# Reshaping a nanobody against translation initiation factor IF-1

Our target is bacterial translation initiation factor IF-1: MAKEAEMEFEGTVVEVLPNAKFKVQLENDIVIDAHVSGKIRMHYIRILPGDKVTVVISPYDMTRGRITYRKIAKKAEV

Our starting nanobody, numbered sequentially along its chain, is: QVQLVETGGGLVQPGGSLRLSCTASGFAISDASINWVRQAPGKGLEWLSGITRKNGKAYYVDSVKGRFTISRDNAKNTLYLQMNSLQPDDTAVYFCARVGNYGEPTYNGFVYWGQGTQVTVSS

In silico complex, binder last:
Amino acid sequence: MAKEAEMEFEGTVVEVLPNAKFKVQLENDIVIDAHVSGKIRMHYIRILPGDKVTVVISPYDMTRGRITYRKIAKKAEV
Amino acid sequence: QVQLVETGGGLVQPGGSLRLSCTASGFAISDASINWVRQAPGKGLEWLSGITRKNGKAYYVDSVKGRFTISRDNAKNTLYLQMNSLQPDDTAVYFCARVGNYGEPTYNGFVYWGQGTQVTVSS
Repeated sequence: MAKEAEMEFEGTVVEVLPNAKFKVQLENDIVIDAHVSGKIRMHYIRILPGDKVTVVISPYDMTRGRITYRKIAKKAEV
Repeated sequence: QVQLVETGGGLVQPGGSLRLSCTASGFAISDASINWVRQAPGKGLEWLSGITRKNGKAYYVDSVKGRFTISRDNAKNTLYLQMNSLQPDDTAVYFCARVGNYGEPTYNGFVYWGQGTQVTVSS
């Protein structure tokens, strides 16, 4: 059944990859390969290193996740 | 060299409790994010719980919230999983696993793994 125990984690984008993929370091320090949801792509949202994102992940596959929300990156160094 | 060794598994009746230990060597456990993962017979890996390196915040999969508690003892370089209210479907090999440095190759999201400890819940 597709209703598996998906989890939400906050994370920070650490690398932008080809084909709308990203490396995201989650708040629990795990680094995953993430892709953006279709809604994010439809809204022309650009995701950059340092951006805070919400990622949905299955506990049965901690290598991949789906970015469902993007927050603007925090300020760079002074 | 990084090593993780799990202990504390065993046979327990439904409703029982066990405490698993994961002793680390080659690094300080406070400097890494360490997690508990299990594999039930004939099934894939399931992430259960983790503790972050910085603030020691604990995270749990919903199926174990309220029953399992992760903790660490930095002086003993050991991670713990207190498991209460165990049920037959908690039967699995339990591993501790460490997140590696950025860019290191992973296996199911983790770079370093222990050998696992068997937990069997059966009447």

Nothing here is measured in a lab: every structure and every outcome is a computed prediction.

## Tyr59 to Leu and Val99 to Lys

Carrying Tyr59 to Leu and Val99 to Lys, the binder is predicted to attach less firmly. In the parent, our best design so far, CDR2's Tyr59 lies against the target's Phe9, Glu27 and Asn28 and hydrogen-bonds to Glu27, while CDR3's Val99 rests on target Ile30. The variant has no reliable placement. Losing the ring or bringing a charge up to isoleucine could be responsible. We keep the parent.

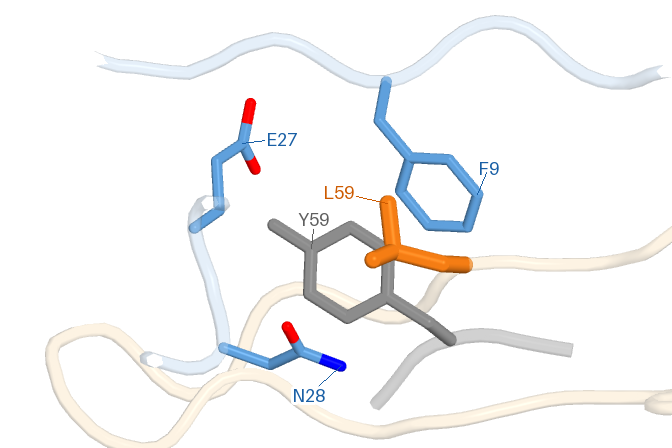
Tyr59 to Leu, with the old side chain gray, the new one orange, and target Phe9, Glu27 and Asn28 blue. The close-ups each come from a single predicted structure, whose polar contacts are dashed; the text goes by what most predictions agree on, which may be fewer bonds.

## Thr52 to Lys and Tyr102 to Ile

The predicted verdict on Thr52 to Lys with Tyr102 to Ile is essentially unchanged binding. Thr52 touches target Asn28, whereas lysine hydrogen-bonds to the backbone of Glu27. In CDR3, Tyr102 covers target Val14, Lys23 and Val31 and bonds to Glu15; isoleucine keeps only Val31. Gains may offset losses, and the parent stays.

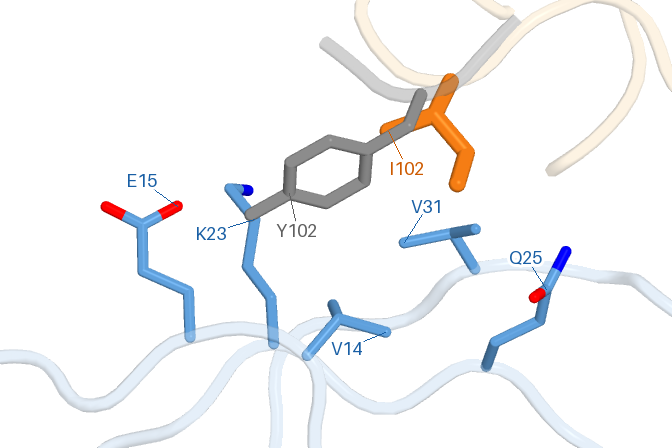
Tyr102 to Ile beside target Val14, Glu15, Lys23 and Val31.

## Tyr102 to Leu and Gly109 to Phe

Given Tyr102 to Leu and Gly109 to Phe, the binder is expected to bind far worse. No dependable complex emerges. Gly109 grazes target Ile30, Met62 and Thr63, so there may be no room for a ring.

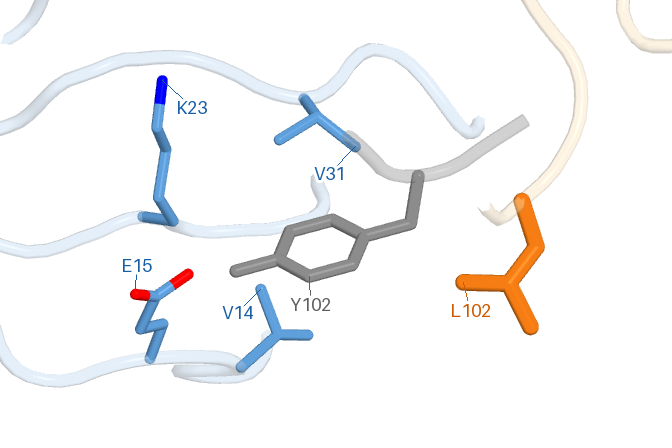
Tyr102 to Leu, overlaid on the parent's pose, near target Val14, Glu15, Lys23 and Val31.

## Ala58 to Ile and Tyr102 to Val

With Ala58 to Ile and Tyr102 to Val, the design is predicted to perform on par with the parent, which we keep. Neither residue at binder position 58 holds a contact, and Val102 only brushes target Val31. Notice how much the tyrosine gives up, apparently at little cost.

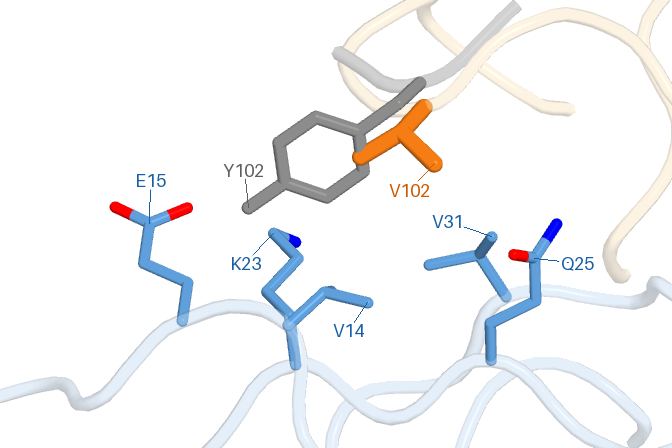
Tyr102 to Val beside target Val14, Glu15, Lys23 and Val31.

## Ser33 to Asp and Val99 to Asn

Carrying Ser33 to Asp and Val99 to Asn, the binder is predicted to hold on far less firmly. CDR1's Ser33 hydrogen-bonds to the backbone of target Asn28 and sits against Asp29, which could repel an incoming aspartate. Asn99 also offers a polar group to the target's greasy Ile30. Without a trustworthy pose, both explanations are guesses.

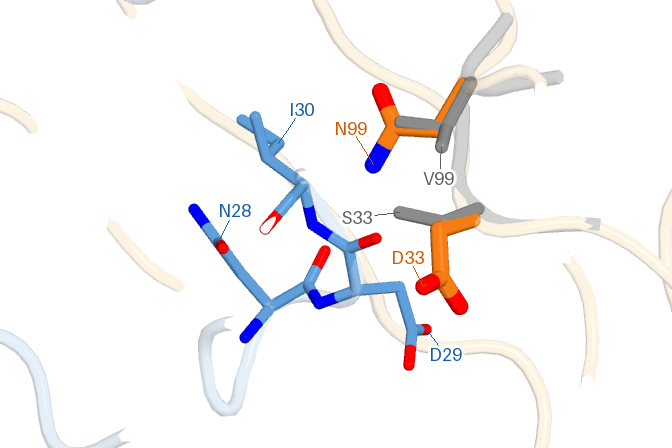
Ser33 to Asp and Val99 to Asn, overlaid on the parent's pose, near target Asn28, Asp29 and Ile30.

## Val99 to Glu and Tyr102 to Arg

The computed verdict on Val99 to Glu with Tyr102 to Arg is sharply reduced binding. The variant's placement is uncertain, but both swaps put charges where the parent meets hydrophobic target residues, including Ile30 and Val31. Burying a charge without a partner is usually costly.

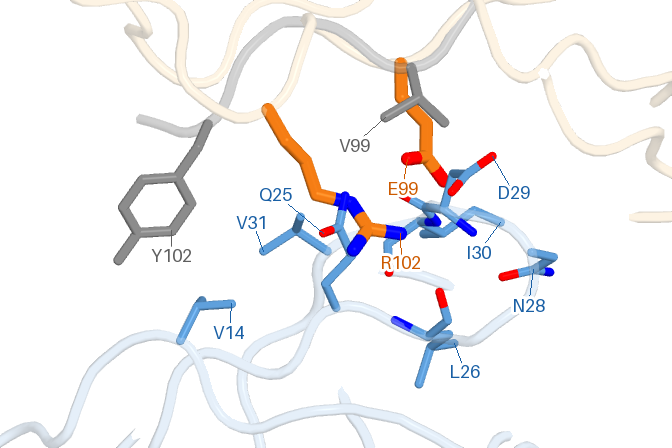
Val99 to Glu and Tyr102 to Arg, overlaid on the parent's pose, near target Val14, Asp29, Ile30 and Val31.

## Tyr59 to His and Pro105 to Tyr

Given Tyr59 to His and Pro105 to Tyr, the binder is expected to bind better. His59 keeps only target Phe9. Pro105 has no lasting contact, but Tyr105 covers target Val14, Lys23 and Val31, taking over that patch from Tyr102. The binder's Arg53 gains a salt bridge to target Asp29, and its Asn108 a hydrogen bond to target Lys23. The new ring plausibly drives the gain, though we cannot separate the swaps. Both enter our new parent.

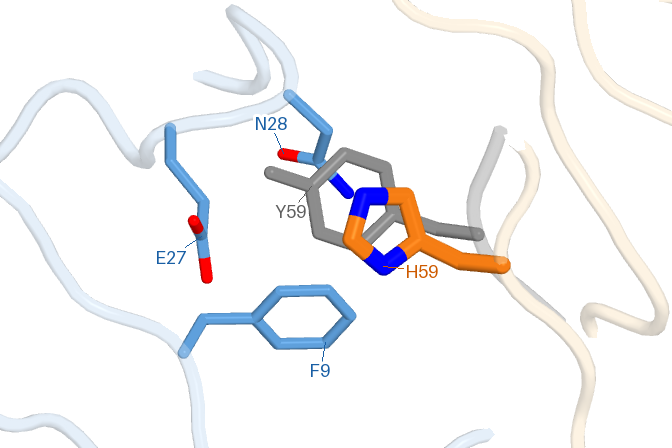
Tyr59 to His beside target Phe9, Glu27 and Asn28.

## Thr52 to Val, Tyr102 to Lys and Gly109 to Arg

With Thr52 to Val, Tyr102 to Lys and Gly109 to Arg, the design is predicted to perform far below the parent. In that parent, Thr52 meets target Asn28, Tyr102 is peripheral, and Gly109 makes a backbone-to-backbone hydrogen bond with target Val31. Arginine may obstruct that close approach, though we have no reliable pose to check.

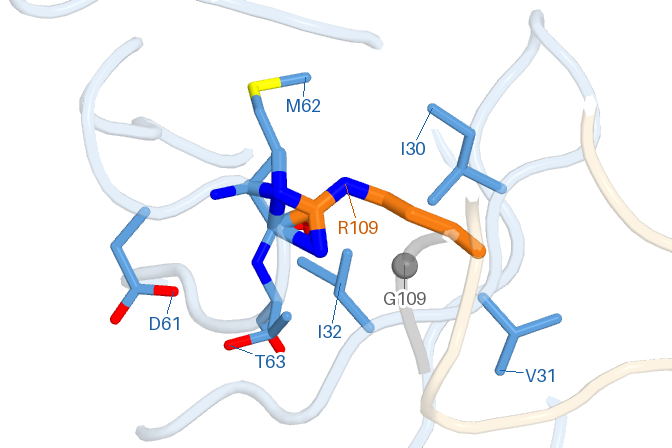
Gly109 to Arg among target Ile30, Val31, Met62 and Thr63.

## Tyr102 to Ile and Val111 to Ala

Carrying Tyr102 to Ile and Val111 to Ala, the binder is modelled as attaching less firmly. Its position 102 only skims the target before and after, and 111 makes no lasting contact. Yet Tyr105 loses target Val14 and Val31, and Ser33 loses its bond to target Asn28. The swaps may act indirectly, through loop shape.

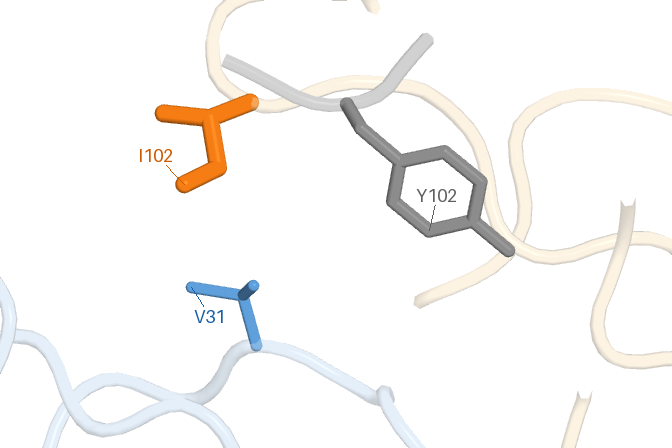
Tyr102 to Ile near target Val31, with the parent overlaid on the variant's pose.

## Tyr107 to Trp, Asn108 to Tyr and Phe110 to Ile

The predicted verdict on Tyr107 to Trp, Asn108 to Tyr and Phe110 to Ile is greatly reduced binding. Tyr107 merely brushes target Val31, and Phe110 leans on target Ile30 and Met62. Asn108 is busier, hydrogen-bonding to target Lys23, Asp33 and the Thr63 backbone. A bulky tyrosine probably cannot reproduce that network, but the variant gives no credible complex to inspect.

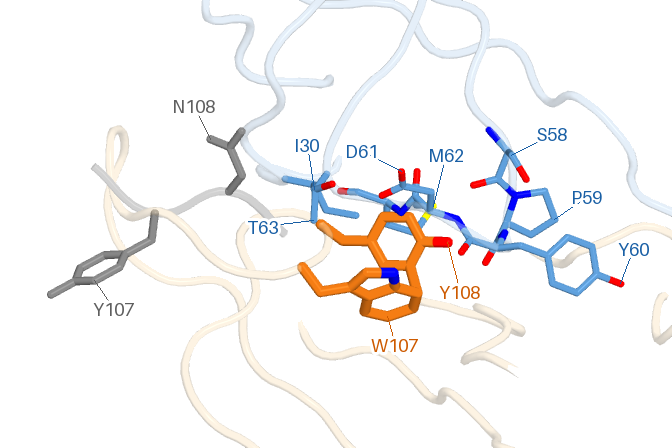
Asn108 to Tyr and Tyr107 to Trp, overlaid on the parent's pose, near target Ile30 and Ser58 through Thr63.

## Arg53 to Asn and Val99 to Asn

Given Arg53 to Asn and Val99 to Asn, the binder is expected to bind much worse. Asn53 hardly reaches target Asp29, and the salt bridge is gone. Asn99 still meets target Asp29 and Ile30, but an amide likely suits isoleucine less well than valine does. Either swap could account for the drop.

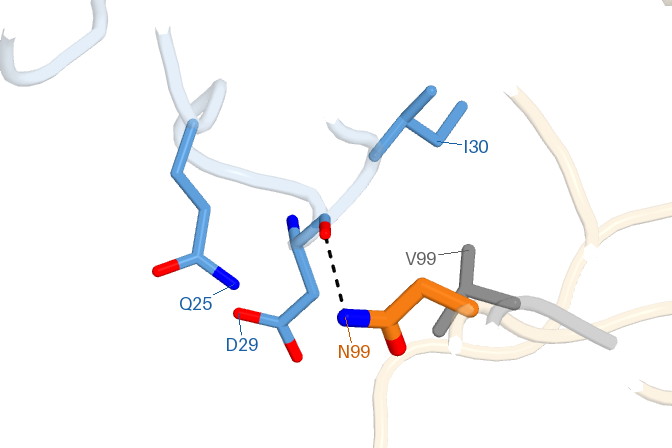
Val99 to Asn beside target Gln25, Asp29 and Ile30.

## Thr52 to Tyr and Tyr102 to Asn

With Thr52 to Tyr and Tyr102 to Asn, the design is predicted to fall far short of the parent. It cannot be placed with confidence. Tyr102 has little contact to lose, so one suspect is crowding where the compact Thr52 meets target Asn28.

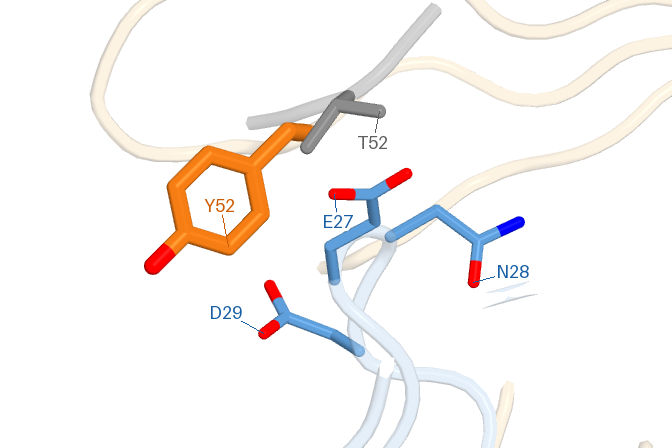
Thr52 to Tyr beside target Glu27, Asn28 and Asp29.

## His59 to Phe and Gly109 to Leu

Carrying His59 to Phe and Gly109 to Leu, the binder is predicted to attach far less firmly. The pose is unresolved. Phenylalanine seems a reasonable partner for target Phe9, which His59 touches, so suspicion falls on leucine disrupting the glycine's backbone bond to target Val31.

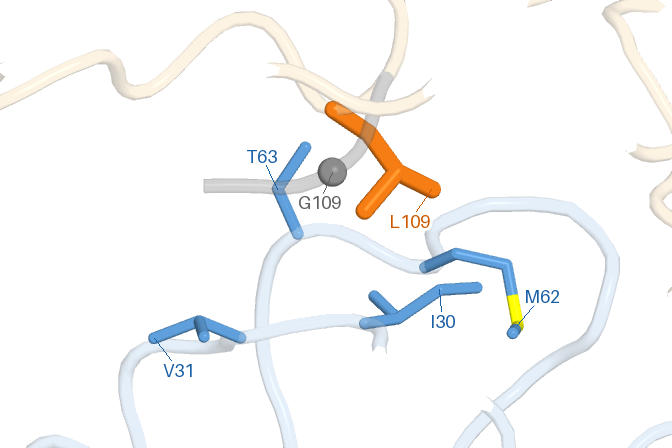
Gly109 to Leu among target Ile30, Val31, Met62 and Thr63.

## Ile34 to Thr and Thr106 to Ser

The computed verdict on Ile34 to Thr with Thr106 to Ser is improved binding. Neither position steadily touches the target, before or after. Target Asp29 gains a backbone hydrogen bond with the binder's Arg53 and loses a bond with its Ser33. These contacts don't explain the gain. This design becomes the parent.

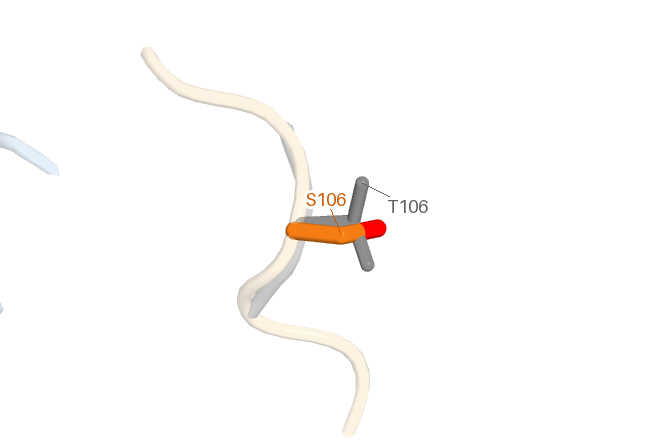
Thr106 to Ser, with no target residue close enough to draw.

## Thr52 to Lys and Lys54 to Ser

Given Thr52 to Lys and Lys54 to Ser, the binder is expected to bind far worse. Thr52 rests on target Asn28, Lys54 has no steady partner, and the variant finds no convincing pose. Remember that Lys52 is tolerated in an earlier design, so the cause may be losing Lys54, or the changed surroundings.

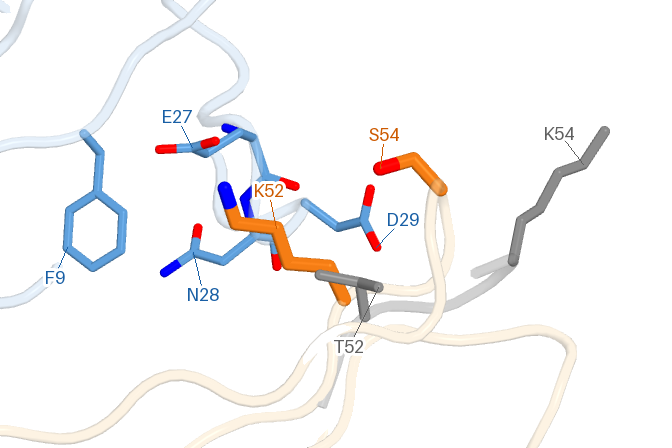
Thr52 to Lys and Lys54 to Ser, overlaid on the parent's pose, near target Phe9, Glu27, Asn28 and Asp29.

## His59 to Tyr, Glu104 to Asp and Phe110 to Leu

With His59 to Tyr, Glu104 to Asp and Phe110 to Leu, the design is predicted to outperform the parent. The restored Tyr59 reaches target Glu27 and Asn28 as well as Phe9. Asp104 gives up a glancing touch on target Val31, and Leu110 keeps target Ile30 while releasing Met62. Tyrosine's broader contact may help, though no swap is isolated. All three carry forward.

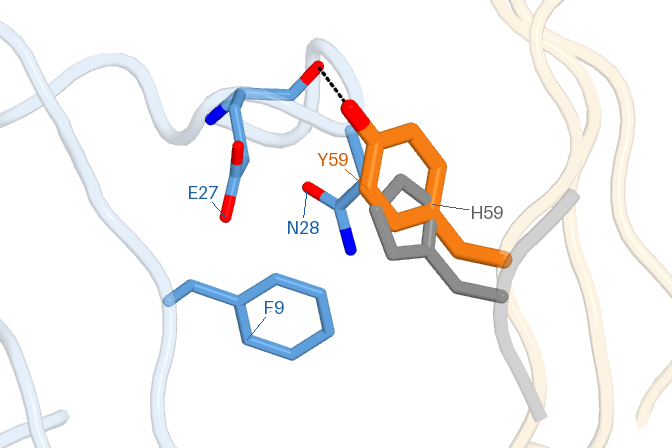
His59 to Tyr beside target Phe9, Glu27 and Asn28.

## Ser33 to Tyr and Tyr59 to His

Carrying Ser33 to Tyr and Tyr59 to His, the binder is predicted to attach much less firmly. We get no reliable complex. Histidine may shed contacts with target Glu27 and Asn28, but earlier parents accommodate it. The likelier problem is a large ring where Ser33 fits against target Asn28 and Asp29.

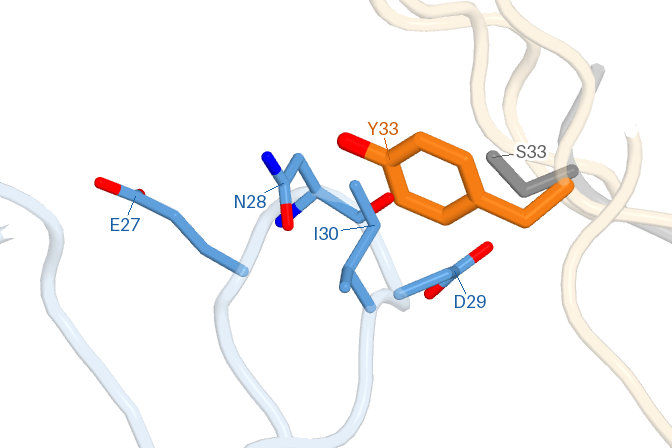
Ser33 to Tyr, overlaid on the parent's pose, near target Glu27 through Ile30.

## What this target wants

Our best design carries Ile34 to Thr, Glu104 to Asp, Pro105 to Tyr, Thr106 to Ser and Phe110 to Leu, and is predicted to bind far better than the start.

Here is its sequence: QVQLVETGGGLVQPGGSLRLSCTASGFAISDASTNWVRQAPGKGLEWLSGITRKNGKAYYVDSVKGRFTISRDNAKNTLYLQMNSLQPDDTAVYFCARVGNYGDYSYNGLVYWGQGTQVTVSS

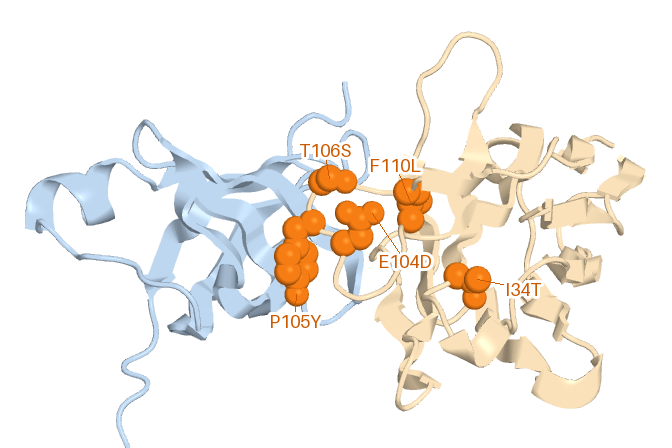
The final complex, target pale blue and binder pale orange, with side chains that differ from the start as orange spheres.

The predictions favor covering the target's hydrophobic patches: Tyr105 on its Val14 and Val31, Tyr59 on its Phe9, and nonpolar Val99 and Leu110 on its Ile30. The framework's Glu46, Trp47 and Val61, never varied, add contacts around target Met7, Pro59 and Tyr60.

They also favor well-placed polar partners: small Ser33 and Thr52, along with Arg53, at the target's Asn28 and Asp29; Asn108 bonding to target Lys23 and Asp33; and Gly109 pairing backbones with target Val31.

They argue against bulk at binder positions 33, 108 and 109, an acid at 33, and polar or charged side chains at 99. Since every design combines swaps, each of those warnings remains an inference.